# Nanobody variants against 6-carboxy-5,6,7,8-tetrahydropterin synthase

Target, 6-carboxy-5,6,7,8-tetrahydropterin synthase: MPIIRATRYHDISCGHRVVDHEGKCQFLHGHNYRVHFHCEADALDHLGRIIDFGVIKSTLCQWLEDNWDHRMVLWHRDPLLPALLVIEPSIVTVPFNPTAENIAAHLLTVVGPQVLPPTVRLVRVVVDETRKCSCEAAI

Starting nanobody binder and first template, numbered sequentially: QLQLVESGGGLVQAGGSLRLSCTASGSVLSMGWFRQGPGKEREFVAYIILDNGNIYYADSVKGRFTISRDNAKNTLYLQMNSLKSEDTAVYYCAAIPDLPNSGLVWGKGTRVTVSS

A model of the two together, with the target as the first chain:
Amino acid sequence: MPIIRATRYHDISCGHRVVDHEGKCQFLHGHNYRVHFHCEADALDHLGRIIDFGVIKSTLCQWLEDNWDHRMVLWHRDPLLPALLVIEPSIVTVPFNPTAENIAAHLLTVVGPQVLPPTVRLVRVVVDETRKCSCEAAI
Amino acid sequence: QLQLVESGGGLVQAGGSLRLSCTASGSVLSMGWFRQGPGKEREFVAYIILDNGNIYYADSVKGRFTISRDNAKNTLYLQMNSLKSEDTAVYYCAAIPDLPNSGLVWGKGTRVTVSS
Repeated sequence: MPIIRATRYHDISCGHRVVDHEGKCQFLHGHNYRVHFHCEADALDHLGRIIDFGVIKSTLCQWLEDNWDHRMVLWHRDPLLPALLVIEPSIVTVPFNPTAENIAAHLLTVVGPQVLPPTVRLVRVVVDETRKCSCEAAI
Repeated sequence: QLQLVESGGGLVQAGGSLRLSCTASGSVLSMGWFRQGPGKEREFVAYIILDNGNIYYADSVKGRFTISRDNAKNTLYLQMNSLKSEDTAVYYCAAIPDLPNSGLVWGKGTRVTVSS
């Protein structure tokens, strides 16, 4: 039997930095991230779908819109936070150094299970950080 | 929901001392104190990152204020010594909850008035 996946991407603009990075990623900067979500289900629905693509939009894509789009995303251990939070209270913190790899893994293992219907699994997340560079997490 | 309860504010003469307390209702990754004086914007005072113990102070309070924590009580303290009239403000406790994708949660604040 073939593997059947439903896929949708979503774009966000997000600022970040990588704490203790050896190069330029140590400074505050931003990316236009493209996030690709790959979903599977135990069975197709009565219309022969894994999930309505509108539901991927209203769950996974909407989560990115509500939580990270146009936000600065920083590690909760970032030493810059006390000063930055005074001038930019909209900063969002995460429990990991926000590399593309950790972002992909968090979306896969934490966000997917929280927002998707229980019959649908997020099995792969690809994060395009630039036009040339991407990272992937999969189960 | 994480809740933060501040106490210890009041009226004190210049040169005096006060100790503020803030108790968190749940697990936090970091906590700190901010303040807003009359006609001023809110500013950073002192902050602690709990898992590595790193502490940060604003330049205006270094050497006069000390942040400390009682982990058993989930309580953050701010010892304020050598108080000046410029320290008059509403002092807010703030914390980052131990939840992914969290911003700061704020307490309601406690008023400190330093009289000359």

All structures and binding outcomes here are computed predictions, and none comes from an assay.

1. Entry for L to V at binder position 29. Predicted outcome: about the same affinity. Leucine rests against the target's loop residue H76, and so does the shorter valine, suggesting that either length serves. The template keeps L29.

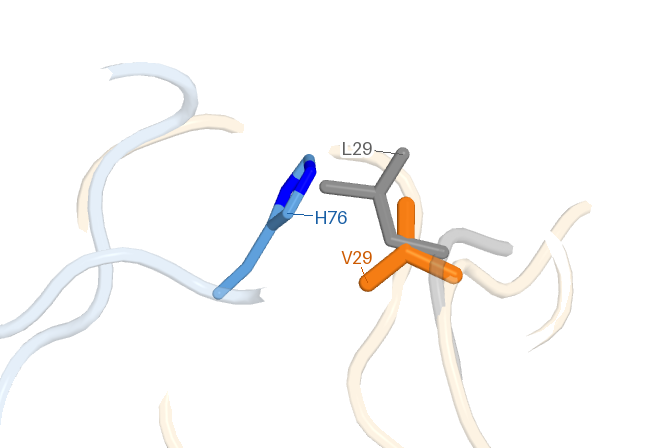
L to V at position 29 beside target H76, with the old side chain gray, the new one orange and the target blue. These views use one predicted model apiece and draw its polar contacts as dashes; some don't hold up in repeat predictions, and the text doesn't count them.

2. Were the binder to take on I to V at position 49, the predicted result would be better binding. Both side chains lie against target R77, so the contacts do not explain why losing one carbon helps. This design becomes the template.

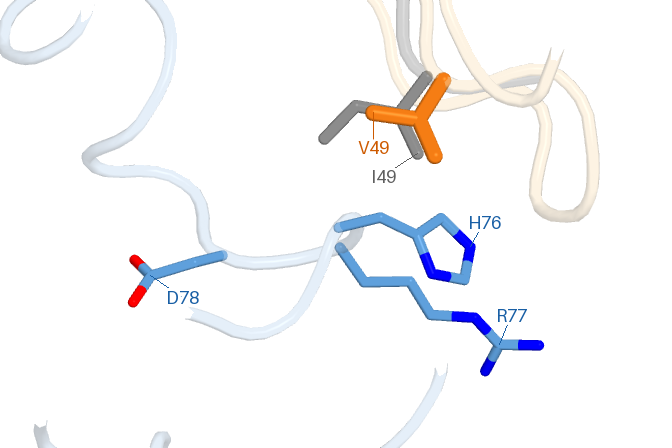
I to V at position 49, with target H76, R77 and D78.

3. Versus the template, N to G at position 101 is predicted to bind worse. The asparagine sits against target W63, W68 and V92, hydrogen-bonds to W68, and pairs its backbone with that of target T93. The glycine design cannot be placed reliably. Removing the side chain and freeing the backbone may both contribute. N101 stays.

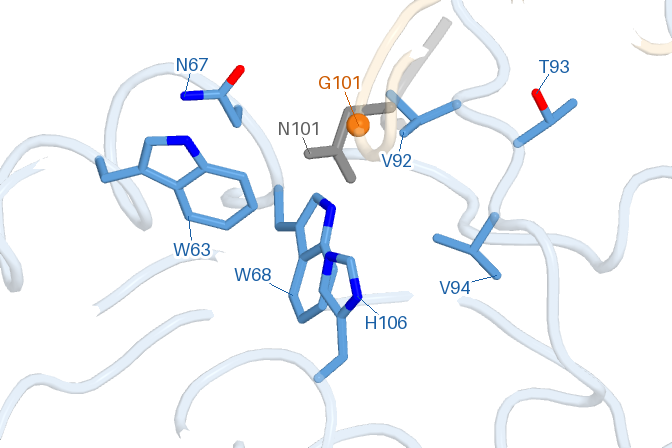
N to G at position 101, with target W63, W68, V92 and T93.

4. With Y to W at position 56, the binder's modelled hold on the target loosens greatly. Tyrosine lies against target P79, a common pairing of aromatic ring and proline. The larger tryptophan may not fit there, though its design gives no dependable structure to check. Y56 stays.

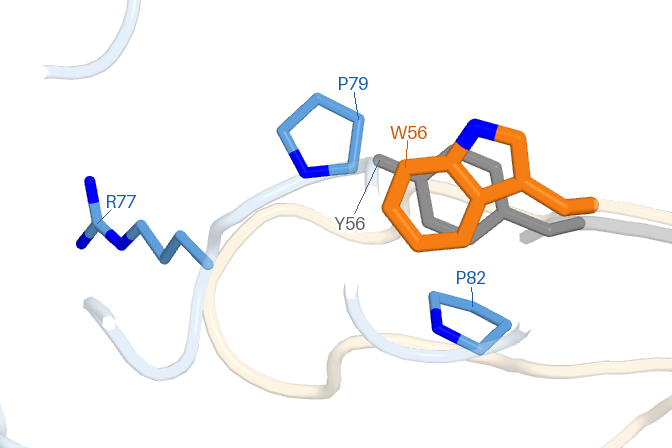
Y to W at position 56, with target R77, P79 and P82.

5. Following I to F at position 96, the target is expected to be bound far worse than by the template. Isoleucine touches T93 on a target strand, while the placement of the phenylalanine design is uncertain. A rigid ring may be too bulky for this spot. I96 stays.

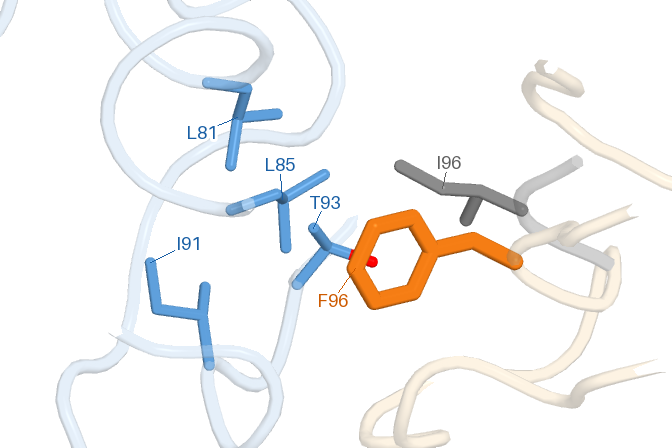
I to F at position 96, with target L81, L85, I91 and T93.

6. Entry for G to R at position 103. Predicted outcome: a gain of affinity. Glycine only grazes target I91, whereas arginine leans on target V92, despite lying near the like charge of target R71. Binder P100 gains contact with target V110, and binder S102 adds a hydrogen bond to target T93. Binder N101 loses its contact with target V92 and its backbone bond to T93. The new contacts seem to outweigh these costs, and this design becomes the template.

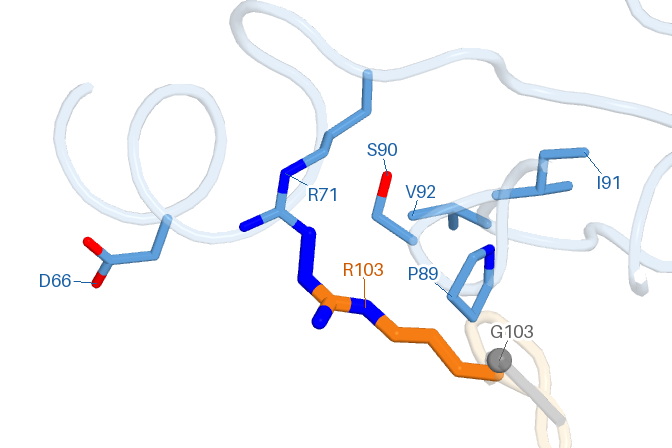
G to R at position 103, with target R71, S90, I91 and V92.

7. Were D swapped to S at position 51, a large loss of binding would be expected. Aspartate touches and hydrogen-bonds to target H76 and forms a salt bridge with target R77. The serine design has no trustworthy placement, but a neutral side chain cannot make that bridge, which is a likely cause. D51 stays.

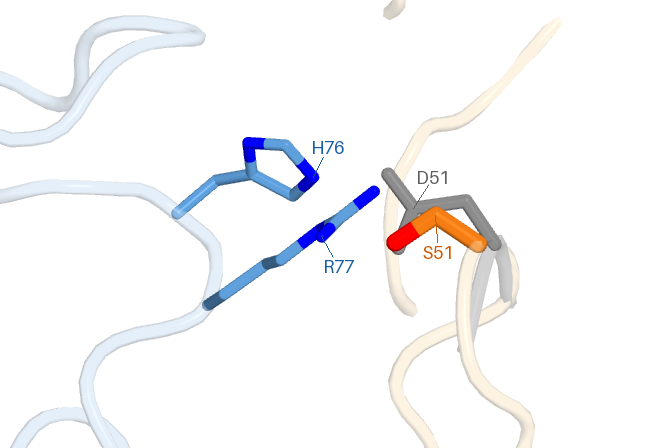
D to S at position 51, laid onto the earlier design's pose, with target H76 and R77.

8. Versus the template, L to A at position 104 is predicted to bind far better. Both residues contact L85 on a target helix. With alanine, binder F34 also reaches L85, binder I96 meets target L81, and binder P100 shifts from target V110 to P95. Two hydrogen bonds go, from binder N101 to target N67 and from binder S102 to target T93. The smaller side chain may let its neighbours settle closer to the helix. This design becomes the template.

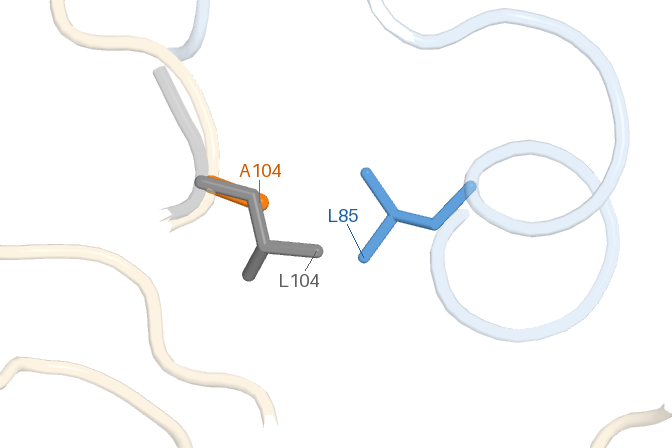
L to A at position 104, with target L85.

9. With S to I at position 102, the computed hold on the target loosens sharply. Serine and isoleucine make the same backbone hydrogen bonds with target T93, so the contacts leave the loss unexplained. S102 stays.

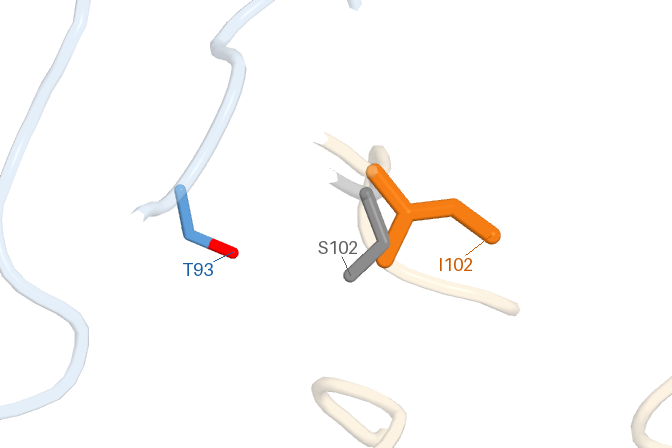
S to I at position 102, with target T93.

10. Following D to Q at position 51, predicted binding is far weaker than the template's. The longer, neutral glutamine only brushes target H76 and R77, without aspartate's hydrogen bond or salt bridge. Binder V49 also leaves R77, and binder P100 leaves target P95 and H106. New hydrogen bonds from binder N101 and S102 to target N67 and T93, respectively, apparently do not compensate. D51 stays.

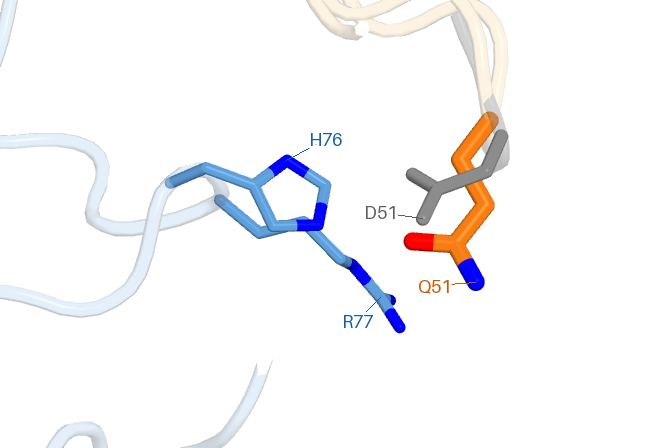
D to Q at position 51, with target H76 and R77.

11. Entry for N to V at position 101. Predicted outcome: a loss of affinity. In this template, asparagine lies against target W63 and W68, hydrogen-bonds to target W68 and H106, and pairs backbones with target T93. Valine keeps only W63, and binder P100 moves from target P95 and H106 to V110. The site seems to need a polar group as well as packing. N101 stays.

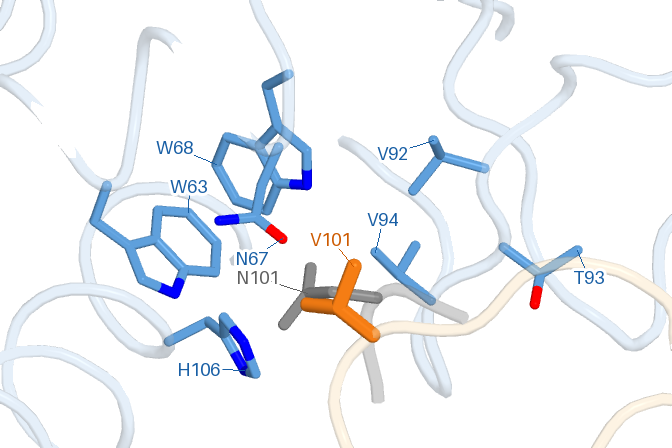
N to V at position 101, with target W63, W68, T93 and H106.

12. Were the binder to take on N to P at position 101, modelled binding would weaken. Proline lacks both the side-chain amide and the backbone NH, and it replaces asparagine's network with no lasting target contact. Binder S102 now touches target T93, but binder P100 loses target P95 and H106, and binder R103 loses target S90. The template is unchanged.

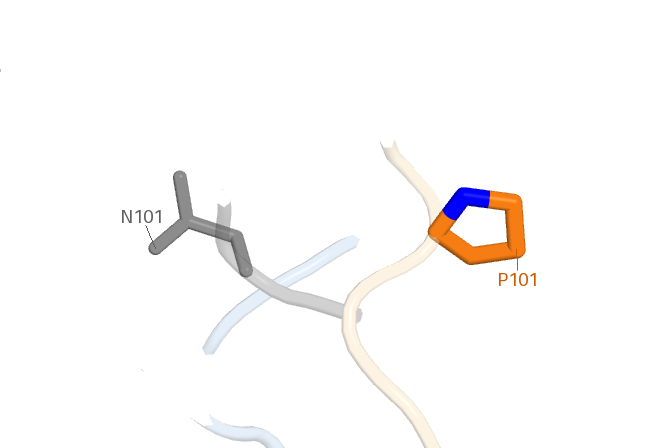
N to P at position 101, with the old binder laid onto the new pose.

13. Versus the template, D to N at position 51 is predicted to bind far worse. Asparagine has nearly aspartate's shape but no charge, and it hardly reaches target H76 and R77. Binder V49 again leaves R77, while binder S102 gains a hydrogen bond to target T93. So conservative a swap points to the lost salt bridge as the main cause. D51 stays.

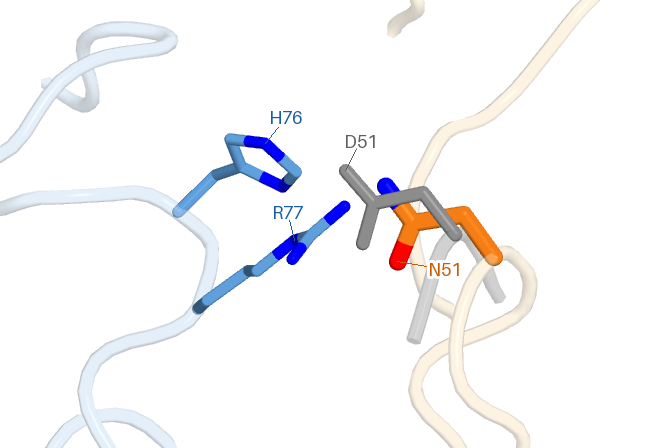
D to N at position 51, with target H76 and R77.

14. With N to L at position 52, the predicted hold on the target is essentially unchanged. Asparagine skims target R77, while leucine rests against it. The closer contact brings no evident benefit, and the template keeps N52.

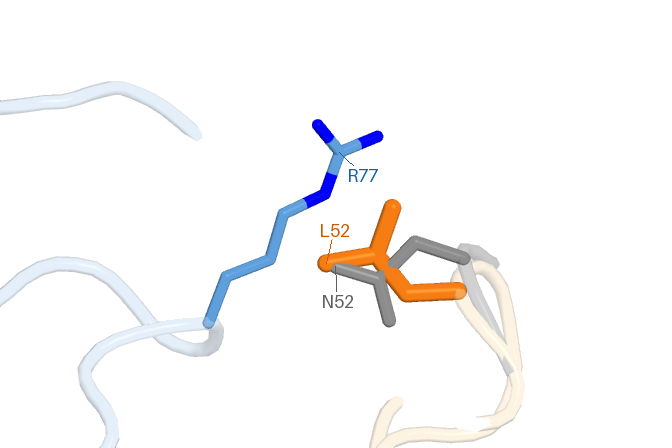
N to L at position 52, with target R77.

15. Following D to L at position 51, the target is expected to be bound much more weakly than by the template. No reliable structure emerges. Leucine can supply neither the hydrogen bond to target H76 nor the salt bridge with target R77, consistent with a need for negative charge here. D51 stays.

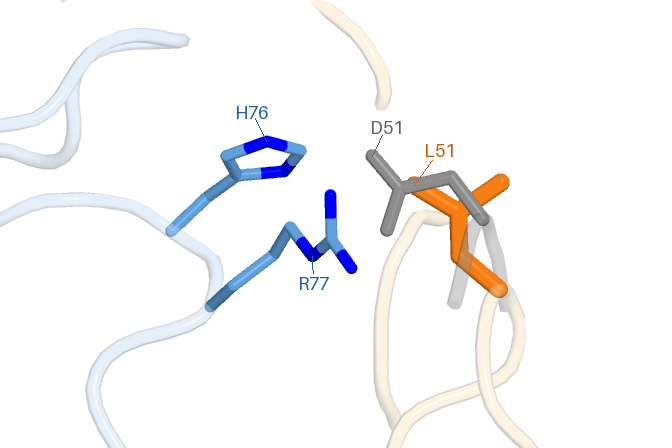
D to L at position 51, with target H76 and R77.

16. Entry for P to W at position 100. Predicted outcome: lower affinity. Tryptophan keeps proline's contacts with target P95 and H106 and adds target V110. Next door, binder N101 loses its packing against target W68, its hydrogen bond to H106 and its backbone pairing with target T93. Binder N101 and S102 gain hydrogen bonds to target N67 and T93, respectively, but the large ring probably costs more by disturbing N101 than it adds. P100 stays.

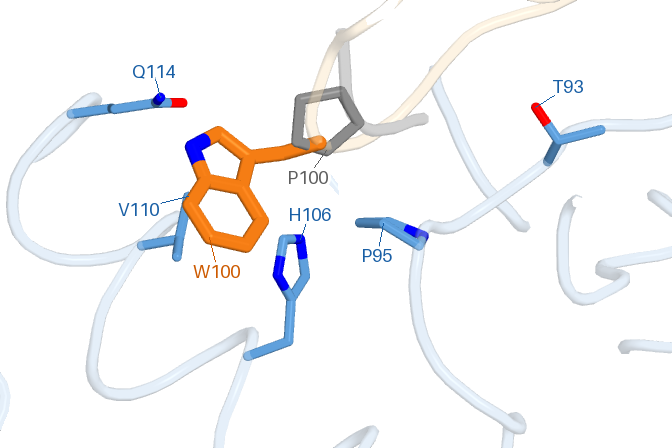
P to W at position 100, with target T93, P95, H106 and V110.

17. Were R swapped to N at position 103, little change in binding would be expected. Arginine touches target S90 and sits near the positive target R71. Asparagine removes that like-charge pairing and hydrogen-bonds to the target backbone at S90 and I91. Positive charge thus seems unnecessary here. The template keeps R103.

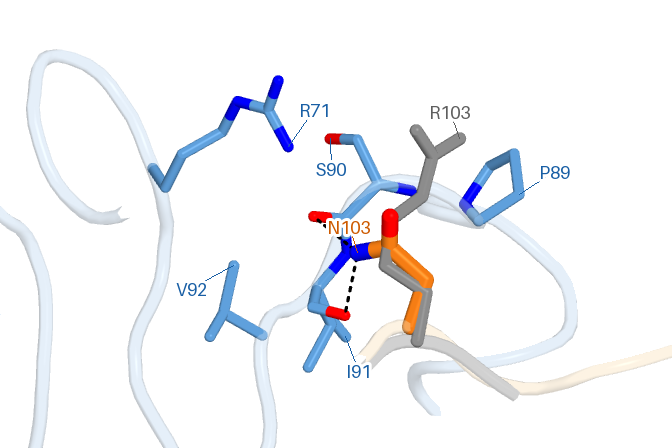
R to N at position 103, with target R71, S90 and I91.

18. Versus the template, S to G at position 102 is predicted to bind worse. The backbone bonds to target T93 persist, but the neighbours shift. Binder P100 trades target P95 and H106 for V110, and binder N101 trades packing against target W68 for packing and a hydrogen bond with target N67. Glycine may leave this loop too flexible. S102 stays.

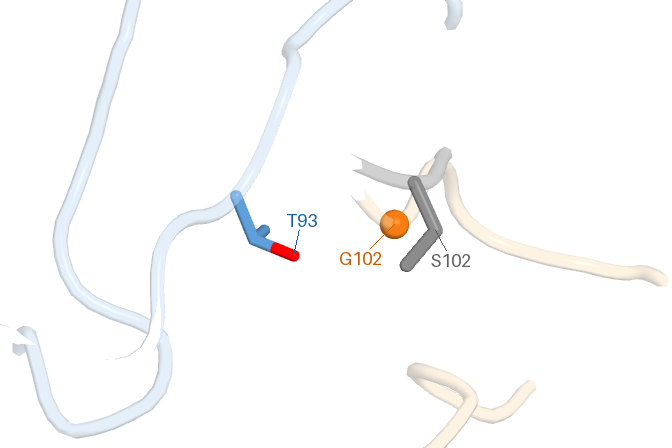
S to G at position 102, with target T93.

The best overall is design 8, which carries I to V at position 49, G to R at position 103 and L to A at position 104. It is predicted to bind far better than the start, and its interface is modelled with confidence.

Final sequence: QLQLVESGGGLVQAGGSLRLSCTASGSVLSMGWFRQGPGKEREFVAYIVLDNGNIYYADSVKGRFTISRDNAKNTLYLQMNSLKSEDTAVYYCAAIPDLPNSRAVWGKGTRVTVSS

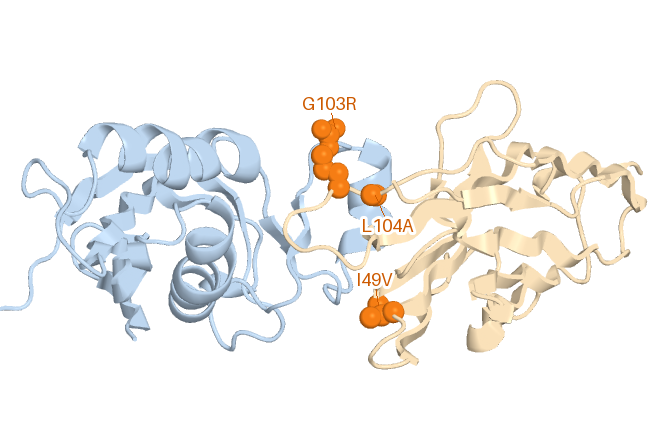
The whole final complex, with the target pale blue, the binder pale orange and the side chains that differ from the start as orange spheres.

For this target, the predictions favor two polar anchors on the binder. One is a negatively charged aspartate at 51, facing target H76 and R77, where every neutral replacement tried fares far worse. The other is asparagine at 101, among target W63, W68 and H106. It is best flanked by proline at 100 and serine at 102, with the backbones of 101 and 102 bonded to target T93.

Around these anchors, the predictions favor compact nonpolar side chains: valine at 49 against target R77, isoleucine at 96 against target L81 and T93, and especially alanine at 104 against target L85. Tyrosine suits position 56 beside target P79. Binder F34, F44, Y47 and W106, none of them varied, cover the target helix at P82, L85 and V86. Position 103 accepts arginine or asparagine, and positions 29 and 52 each tolerate the swap tried.

The changes to avoid are removing the charge at 51, replacing the amide at 101, placing glycine at 102, and adding bulk at 56, 96, 100 or 102.